# Side-chain changes in a minibinder against a MarR family regulator

The target was a MarR family transcriptional regulator from Actinomycetes.

Target sequence: MTETRSLEPEEWEFWDTWMRAQRLLTRELERGLQRACDISKAEFSVLVTLWQAAGREMRVGELSESLDWDKSRVSHQLTRMEKRGFVKRTQYGADGRRAGIGLTAEGRRAAQSAVLVHGGNIRRHFLDSLTPEQASVIRAWSEQAVDSLDPHRGETAGDDAVRQGAER

Starting binder sequence: SKSFEEKMEEYLFENPEAAKVRIEDIGEELGYGGKFEELLDSMDSEQLVAFYKELMESADEEEKEAAQNAIDMLFDDIMKYDVQ

The predicted pose of the binder on its target:
Amino acid sequence: MTETRSLEPEEWEFWDTWMRAQRLLTRELERGLQRACDISKAEFSVLVTLWQAAGREMRVGELSESLDWDKSRVSHQLTRMEKRGFVKRTQYGADGRRAGIGLTAEGRRAAQSAVLVHGGNIRRHFLDSLTPEQASVIRAWSEQAVDSLDPHRGETAGDDAVRQGAER
Amino acid sequence: SKSFEEKMEEYLFENPEAAKVRIEDIGEELGYGGKFEELLDSMDSEQLVAFYKELMESADEEEKEAAQNAIDMLFDDIMKYDVQ
Repeated sequence: MTETRSLEPEEWEFWDTWMRAQRLLTRELERGLQRACDISKAEFSVLVTLWQAAGREMRVGELSESLDWDKSRVSHQLTRMEKRGFVKRTQYGADGRRAGIGLTAEGRRAAQSAVLVHGGNIRRHFLDSLTPEQASVIRAWSEQAVDSLDPHRGETAGDDAVRQGAER
Repeated sequence: SKSFEEKMEEYLFENPEAAKVRIEDIGEELGYGGKFEELLDSMDSEQLVAFYKELMESADEEEKEAAQNAIDMLFDDIMKYDVQ
């Protein structure tokens, strides 16, 4: 590998603009969830993660791993969401002895509402501002970055539904 | 503030091509199977939302449950991506 040198001033300016744009977009999306759904980004993460789990429930330890949150943070968040009626404690597994957490009916609807609002705000604040050429370039760069940097790229079974005929 | 139904209707209004797909999916669950395709292609966003509402209002209890399953399956499809 050739020796890596630090960035030139104009490259630092580009990086600064990129980071600022990312932070501003993230903040706007979080505000949108708060305004339209009265949920935080943390609540949204829990709702979506549980939706994706088989039976809309999972072990609390698995939830902690999936969110990459320590157990104290998970516990406090789940307690708040239980009081809001979004989640319920369950006995998980065949023996029923493990702590489980699952979506209530209200939690399922909250997840669905949040996804619709969030998608609309992604369109409003990100996609609508792009020309077709900008969207194409950003998509290509994003795919390249994921392919290069995602440590789990080769561990997940390929998405056969959208695969371009690549070998698995 | 807005109910799930209101948010769903807004989604369908703002996304007419997705609305056509969603209404077709509901129609499949309700036993209409493909009968809407040409009709939906002629509709604008207001007509699509009105049609969706009429379809849901006309459903009996068993049909409402089937439509609900189609709606949940829509979100299964969406949430297989990293939506966050």

All complexes described here were modelled, so both the structures and the binding outcomes are predictions rather than measurements.

## Helices 1 and 2

The G27L variant was predicted to engage the target less strongly than the template, meaning the best design so far and initially the starting sequence. Binder G27, in helix 2, had no consistent contact with the target, and the leucine variant could not be placed reliably. The contacts did not explain the loss, and glycine was retained.

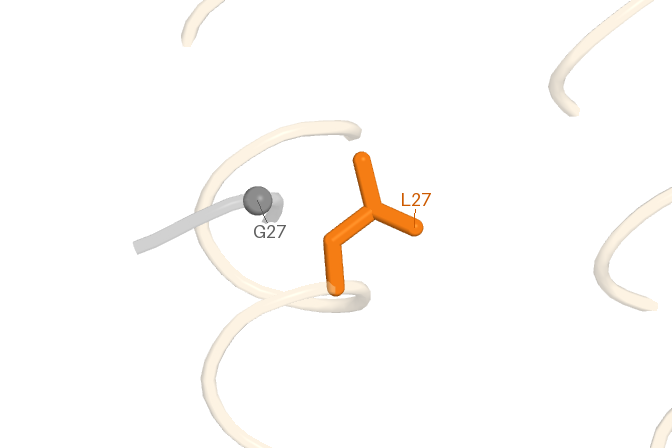
G27L, with no target residue near enough to draw; close-ups show old side chains in gray, new ones in orange and target residues in blue. Dashes in these pictures mark polar contacts in a single prediction; the description keeps to bonds found in a majority of the models.

The change F4N was unfavorable for predicted binding. In the template, this helix 1 phenylalanine lay against target R109, Q112, S113 and L116. The variant gave no dependable complex, but a small polar amide would probably cover that surface less well than a ring.

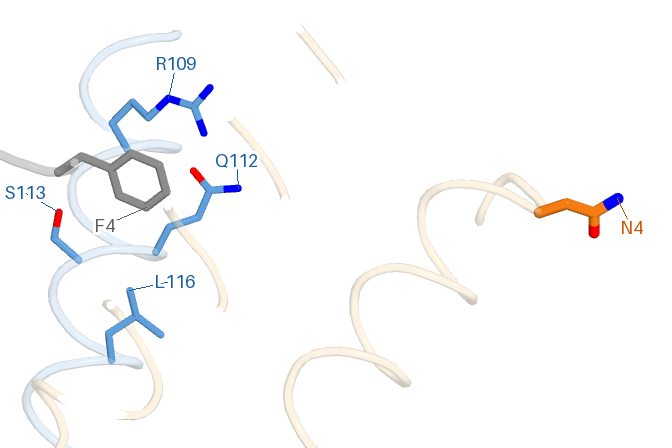
F4N overlaid on the template pose, with target R109, Q112, S113 and L116.

When Y11R was compared with the template, its computed binding was far worse. Y11, further along helix 1, rested on target L116. Although the arginine's position remained uncertain, exchanging an aromatic face for a flexible, charged group plausibly deprived that leucine of a nonpolar partner.

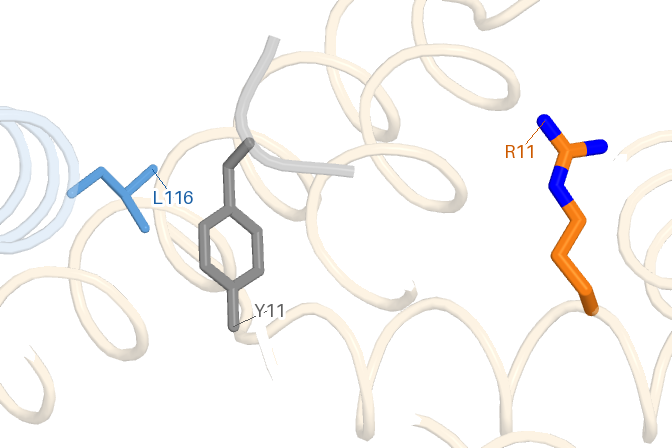
Y11R overlaid on the template pose, with target L116.

## The middle of helix 5

The binder carrying F75M was a far weaker predicted hit than the template. F75 sat among target W51, Q112, V115 and L116, whereas no trustworthy arrangement emerged for methionine. Because methionine is also nonpolar, the result suggested that the ring's shape mattered as well as its hydrophobicity.

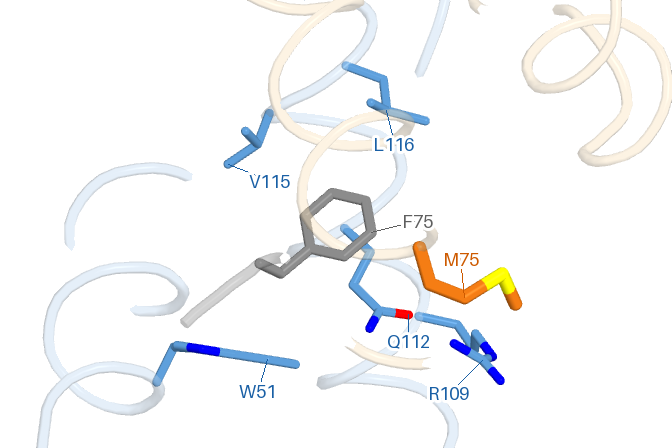
F75M overlaid on the template pose, with target W51, R109, Q112, V115 and L116.

The F75Y variant was expected to engage the target much less strongly than the template. Its binding geometry was also unresolved. Tyrosine keeps the ring and adds only a hydroxyl, so the site between target W51 and L116 may have lacked either room or a hydrogen-bond partner for that group. F75 was kept.

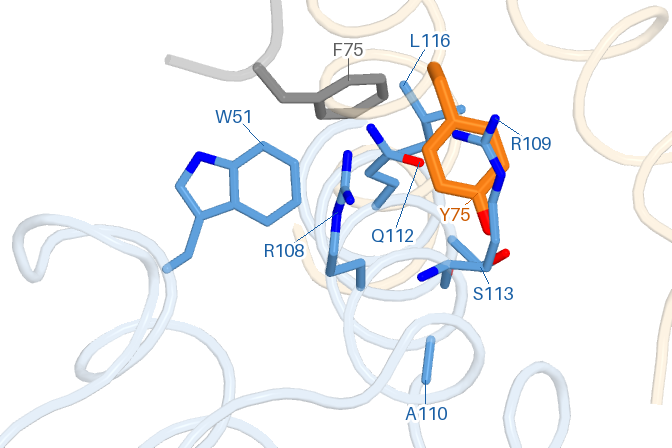
F75Y overlaid on the template pose, with target residues including W51, Q112 and L116.

## The amino terminus and helix 1

S1Y had essentially no effect on predicted binding. The binder's terminal serine only grazed target A36, while tyrosine lay against R35, A36 and D38. Extra contact at a potentially mobile chain end appeared to be worth little, and the change was not adopted.

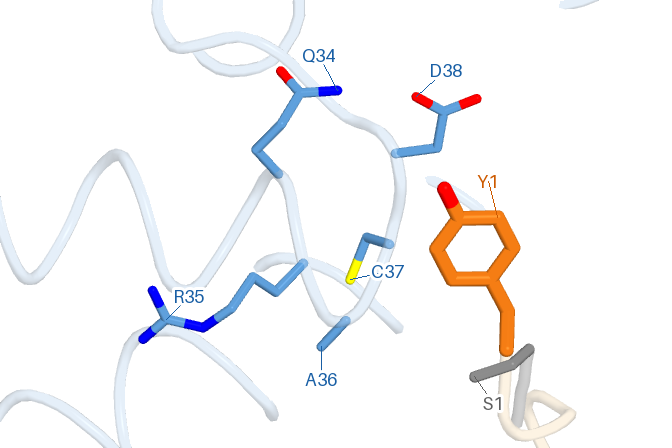
S1Y beside target Q34 through D38.

K7L was assessed against the template, and its predicted binding was better. The lysine had hydrogen-bonded to the backbone of target A36 and leaned on S113 and V117. Leucine gave up the hydrogen bond but kept both packing contacts, probably suiting this partly nonpolar patch because it brought no charge to be stripped of water. This variant became the template.

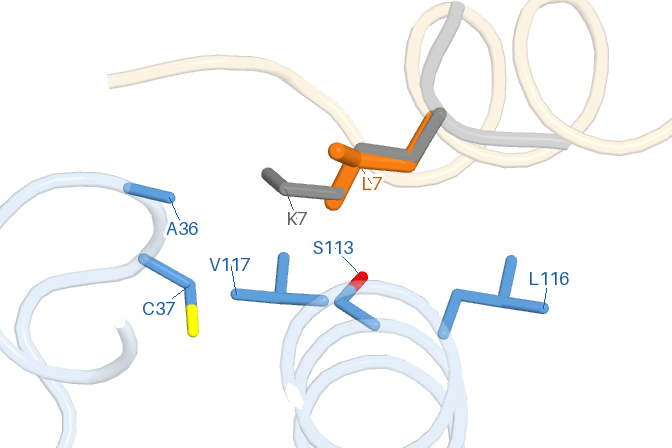
K7L with target A36, C37, S113, L116 and V117.

With L7D, the binder was a weaker predicted hit than the new template. Aspartate hydrogen-bonded to target S113 but lost the leucine's packing against S113 and V117. Both charged residues examined here thus made a hydrogen bond yet ranked below leucine, implying that nonpolar coverage mattered more.

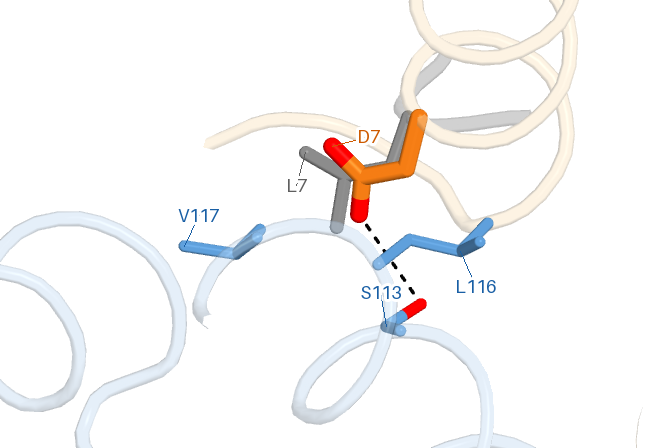
L7D with target S113, L116 and V117.

## The end of helix 5 and the tail

The D76N/K80L variant engaged the target far less strongly than the template in the predictions. Binder D76 had formed a hydrogen bond to target W51 and a salt bridge with R56; asparagine hydrogen-bonded to both but could not pair charges. Binder K80 had brushed target R163, whereas L80 had no regular partner, and binder M79 also lost contact with target V48. The missing salt bridge was a plausible cause, but neither change was examined alone.

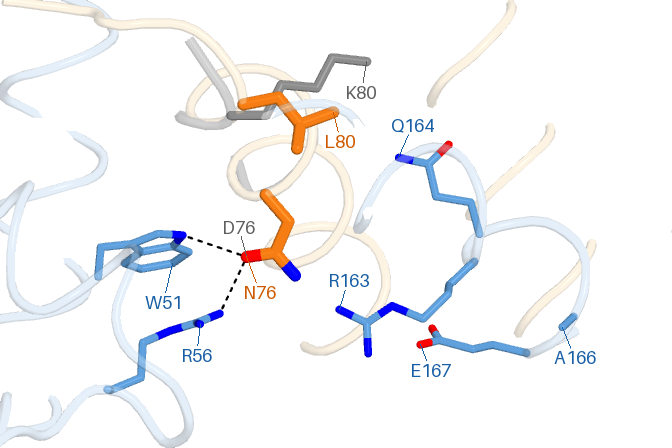
D76N/K80L with target residues including W51, R56 and R163.

Y81F was about neutral for computed binding and was not carried forward. Either ring at this loop position made only glancing contact with target Q52. A hydrogen bond between binder N15 and target R123 disappeared without evident cost, suggesting that it contributed little.

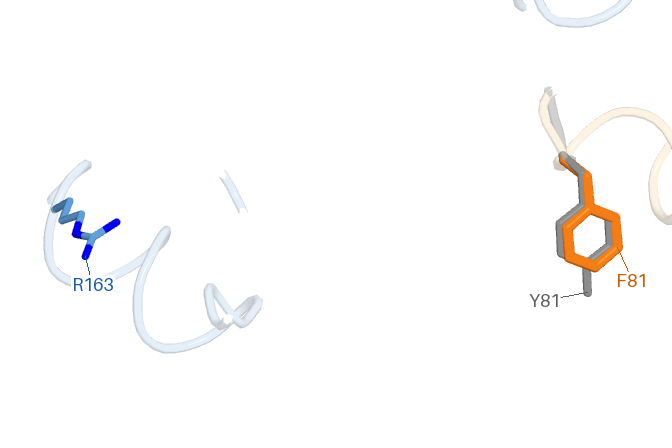
Y81F with target R163.

## Around target R109 and L116

Set against the template, F4Q/M8L was predicted to bind worse. Binder F4 had covered target R109, Q112 and L116; glutamine stayed against R109 and hydrogen-bonded to Q112 but no longer reached L116. Binder M8 had also rested on L116, which L8 scarcely met. Reduced coverage of that leucine may have contributed, although the two effects could not be separated.

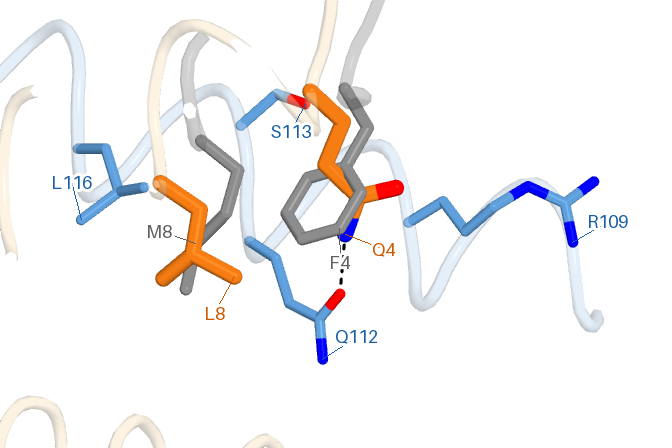
F4Q/M8L with target R109, Q112, S113 and L116.

The binder bearing M8L/Q68D was a stronger predicted hit than the template. In helix 5, the marginal contact of Q68 with target R109 became a salt bridge from D68. L8 again only skimmed target L116, and the hydrogen bond from binder N15 to target R123 was lost. The new charge pair offered a reasonable explanation, but no variant isolated it. Both changes entered the template.

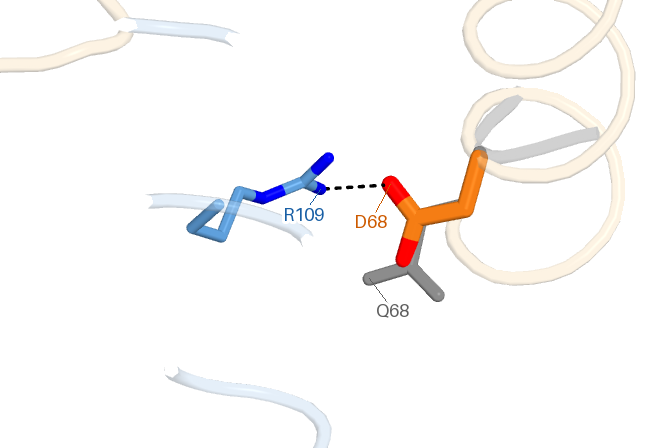
Q68D with target R109.

## Helix 2, outside the contact surface

The R22L variant was predicted to engage the target more strongly than the template, and replaced it. Neither arginine nor leucine made persistent contact with the target, so the contacts left the gain unexplained. An effect on the binder's own packing or net charge was possible.

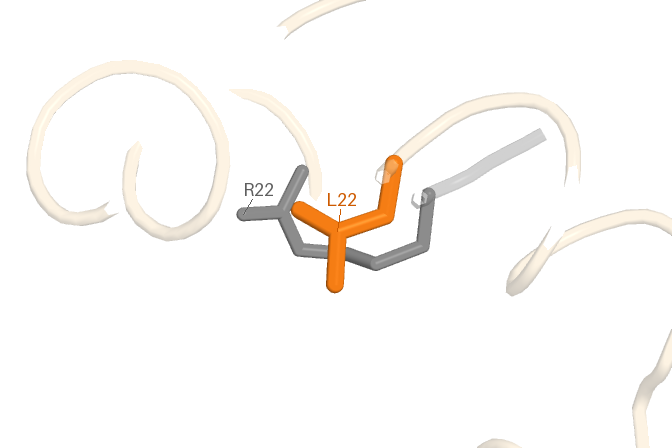
R22L, with no target residue near enough to draw.

## Helix 5 around target W51

F75L/M79W was strongly unfavorable for modelled binding. L75 retained the phenylalanine's contacts with target W51, Q112 and L116 and added V115. Binder M79 had nestled against target W51, A111 and V115, with a backbone hydrogen bond to Q52. Tryptophan instead met F44, V48, V115, H118 and R168, with a backbone hydrogen bond to R168.

The binder also shifted on the target. Its F4 gained contact with target S113 and L116, and its E5 paired with target R109. However, binder L7 left target L116, and binder D76 lost its bonds to target W51 and R56. The bulky indole may have displaced the helix, though the loss could not be assigned to either change.

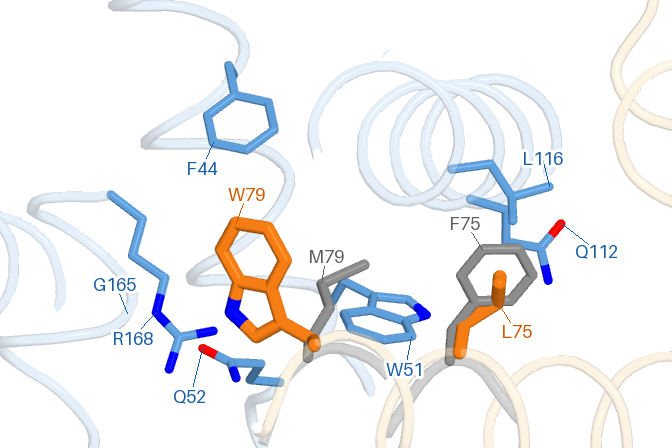
F75L/M79W, with the template binder overlaid on the new pose and target residues including F44, W51, L116 and R168.

In comparison with the template, D72Y was computed to bind worse. The aspartate had lain against target W51, formed a salt bridge with R108 and hydrogen-bonded to Q112. Tyrosine kept contact with W51 but otherwise turned to R56, packing against it and forming a hydrogen bond. Binder D68 also lost its salt bridge with target R109, and the new contacts apparently did not repay the loss of these charge pairs.

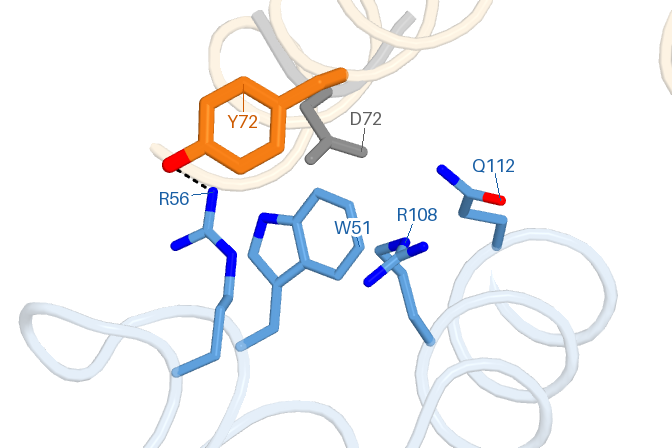
D72Y with target W51, R56, R108 and Q112.

The binder with F4N/M79H was a much weaker predicted hit than the template. N4 exchanged the ring's packing against target R109 and Q112 for a hydrogen bond to S113. H79 kept the methionine's contacts with target W51 and V115 and the backbone bond to Q52, adding packing against V48 and Q52 but losing A111. Binder L7 also lost target L116. F4N alone had been unfavorable on an earlier template; the larger loss here hinted, without establishing, that the more polar histidine added a penalty.

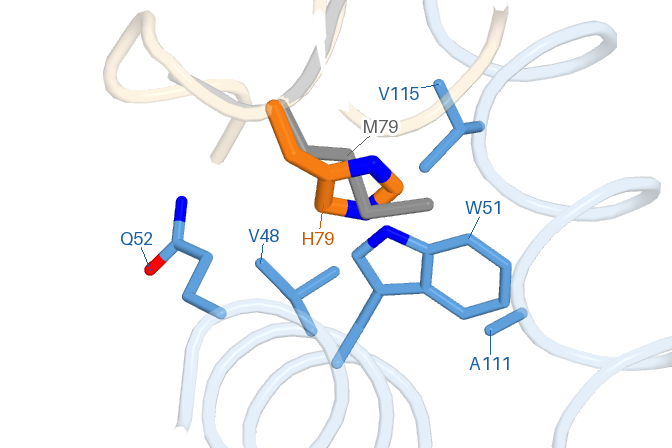
M79H with target V48, W51, Q52, A111 and V115.

The F75H variant was expected to engage the target far less strongly than the template. F75 had been seated against target W51, Q112 and L116, while the histidine variant could not be positioned with confidence. A smaller, polar ring seemed no more able to replace phenylalanine than methionine or tyrosine had been.

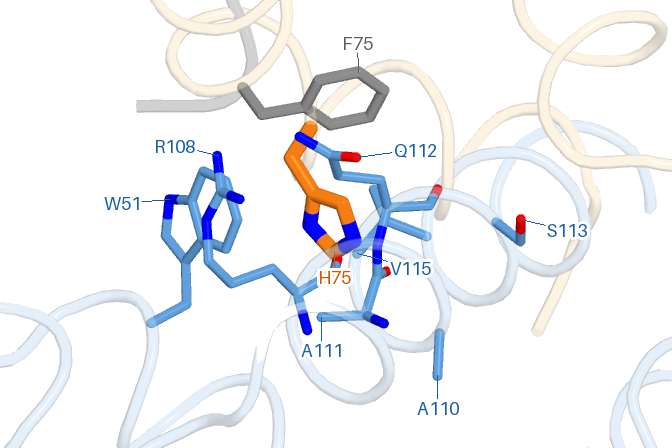
F75H overlaid on the template pose, with target residues including W51, A111, Q112 and V115.

## The interface as a whole

The best design carried K7L/M8L/R22L/Q68D. It was predicted to bind far better than the starting design, and its interface was modelled with confidence.

Final binder sequence: SKSFEELLEEYLFENPEAAKVLIEDIGEELGYGGKFEELLDSMDSEQLVAFYKELMESADEEEKEAADNAIDMLFDDIMKYDVQ

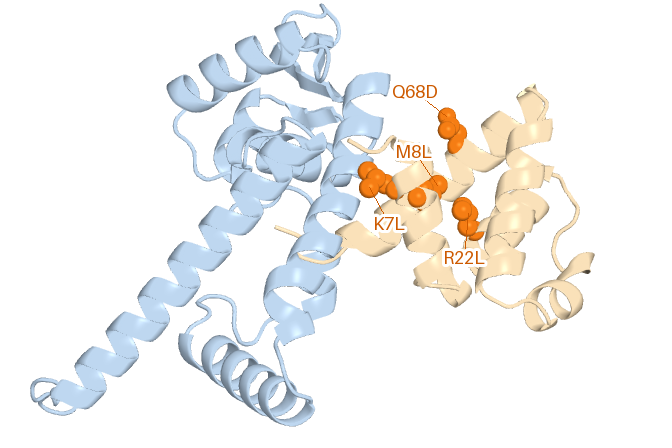
The final complex, with the target in pale blue, the binder in pale orange and the side chains changed by K7L/M8L/R22L/Q68D as orange spheres.

The predictions favored a binder that covered the target's nonpolar surface from two helices. On helix 1, this meant aromatic F4 against target R109 and Q112, aliphatic L7 against S113, L116 and V117, and aromatic Y11 against L116. On helix 5, it meant phenylalanine at position 75 between target W51 and L116, and probably a flexible, nonpolar methionine at 79, which was only changed alongside other positions.

Around this core, the favored design placed acidic side chains opposite target arginines: D68 with R109, D72 with R108 and D76 with R56. Binder E14 also paired with target R123, and the tail residues V83 and Q84 lay along target F44, S45, V48 and H118, although these three binder positions were never varied. Away from the interface, leucine was preferred to arginine at binder position 22, and glycine to leucine at 27.

The predictions argued against polar replacements for binder F4 or Y11, charge at position 7, and even conservative substitution of F75. They also disfavored replacing D72 and, less certainly, neutralizing D76 or placing a ring at 79. A new hydrogen bond generally did not compensate for lost nonpolar packing or a lost salt bridge.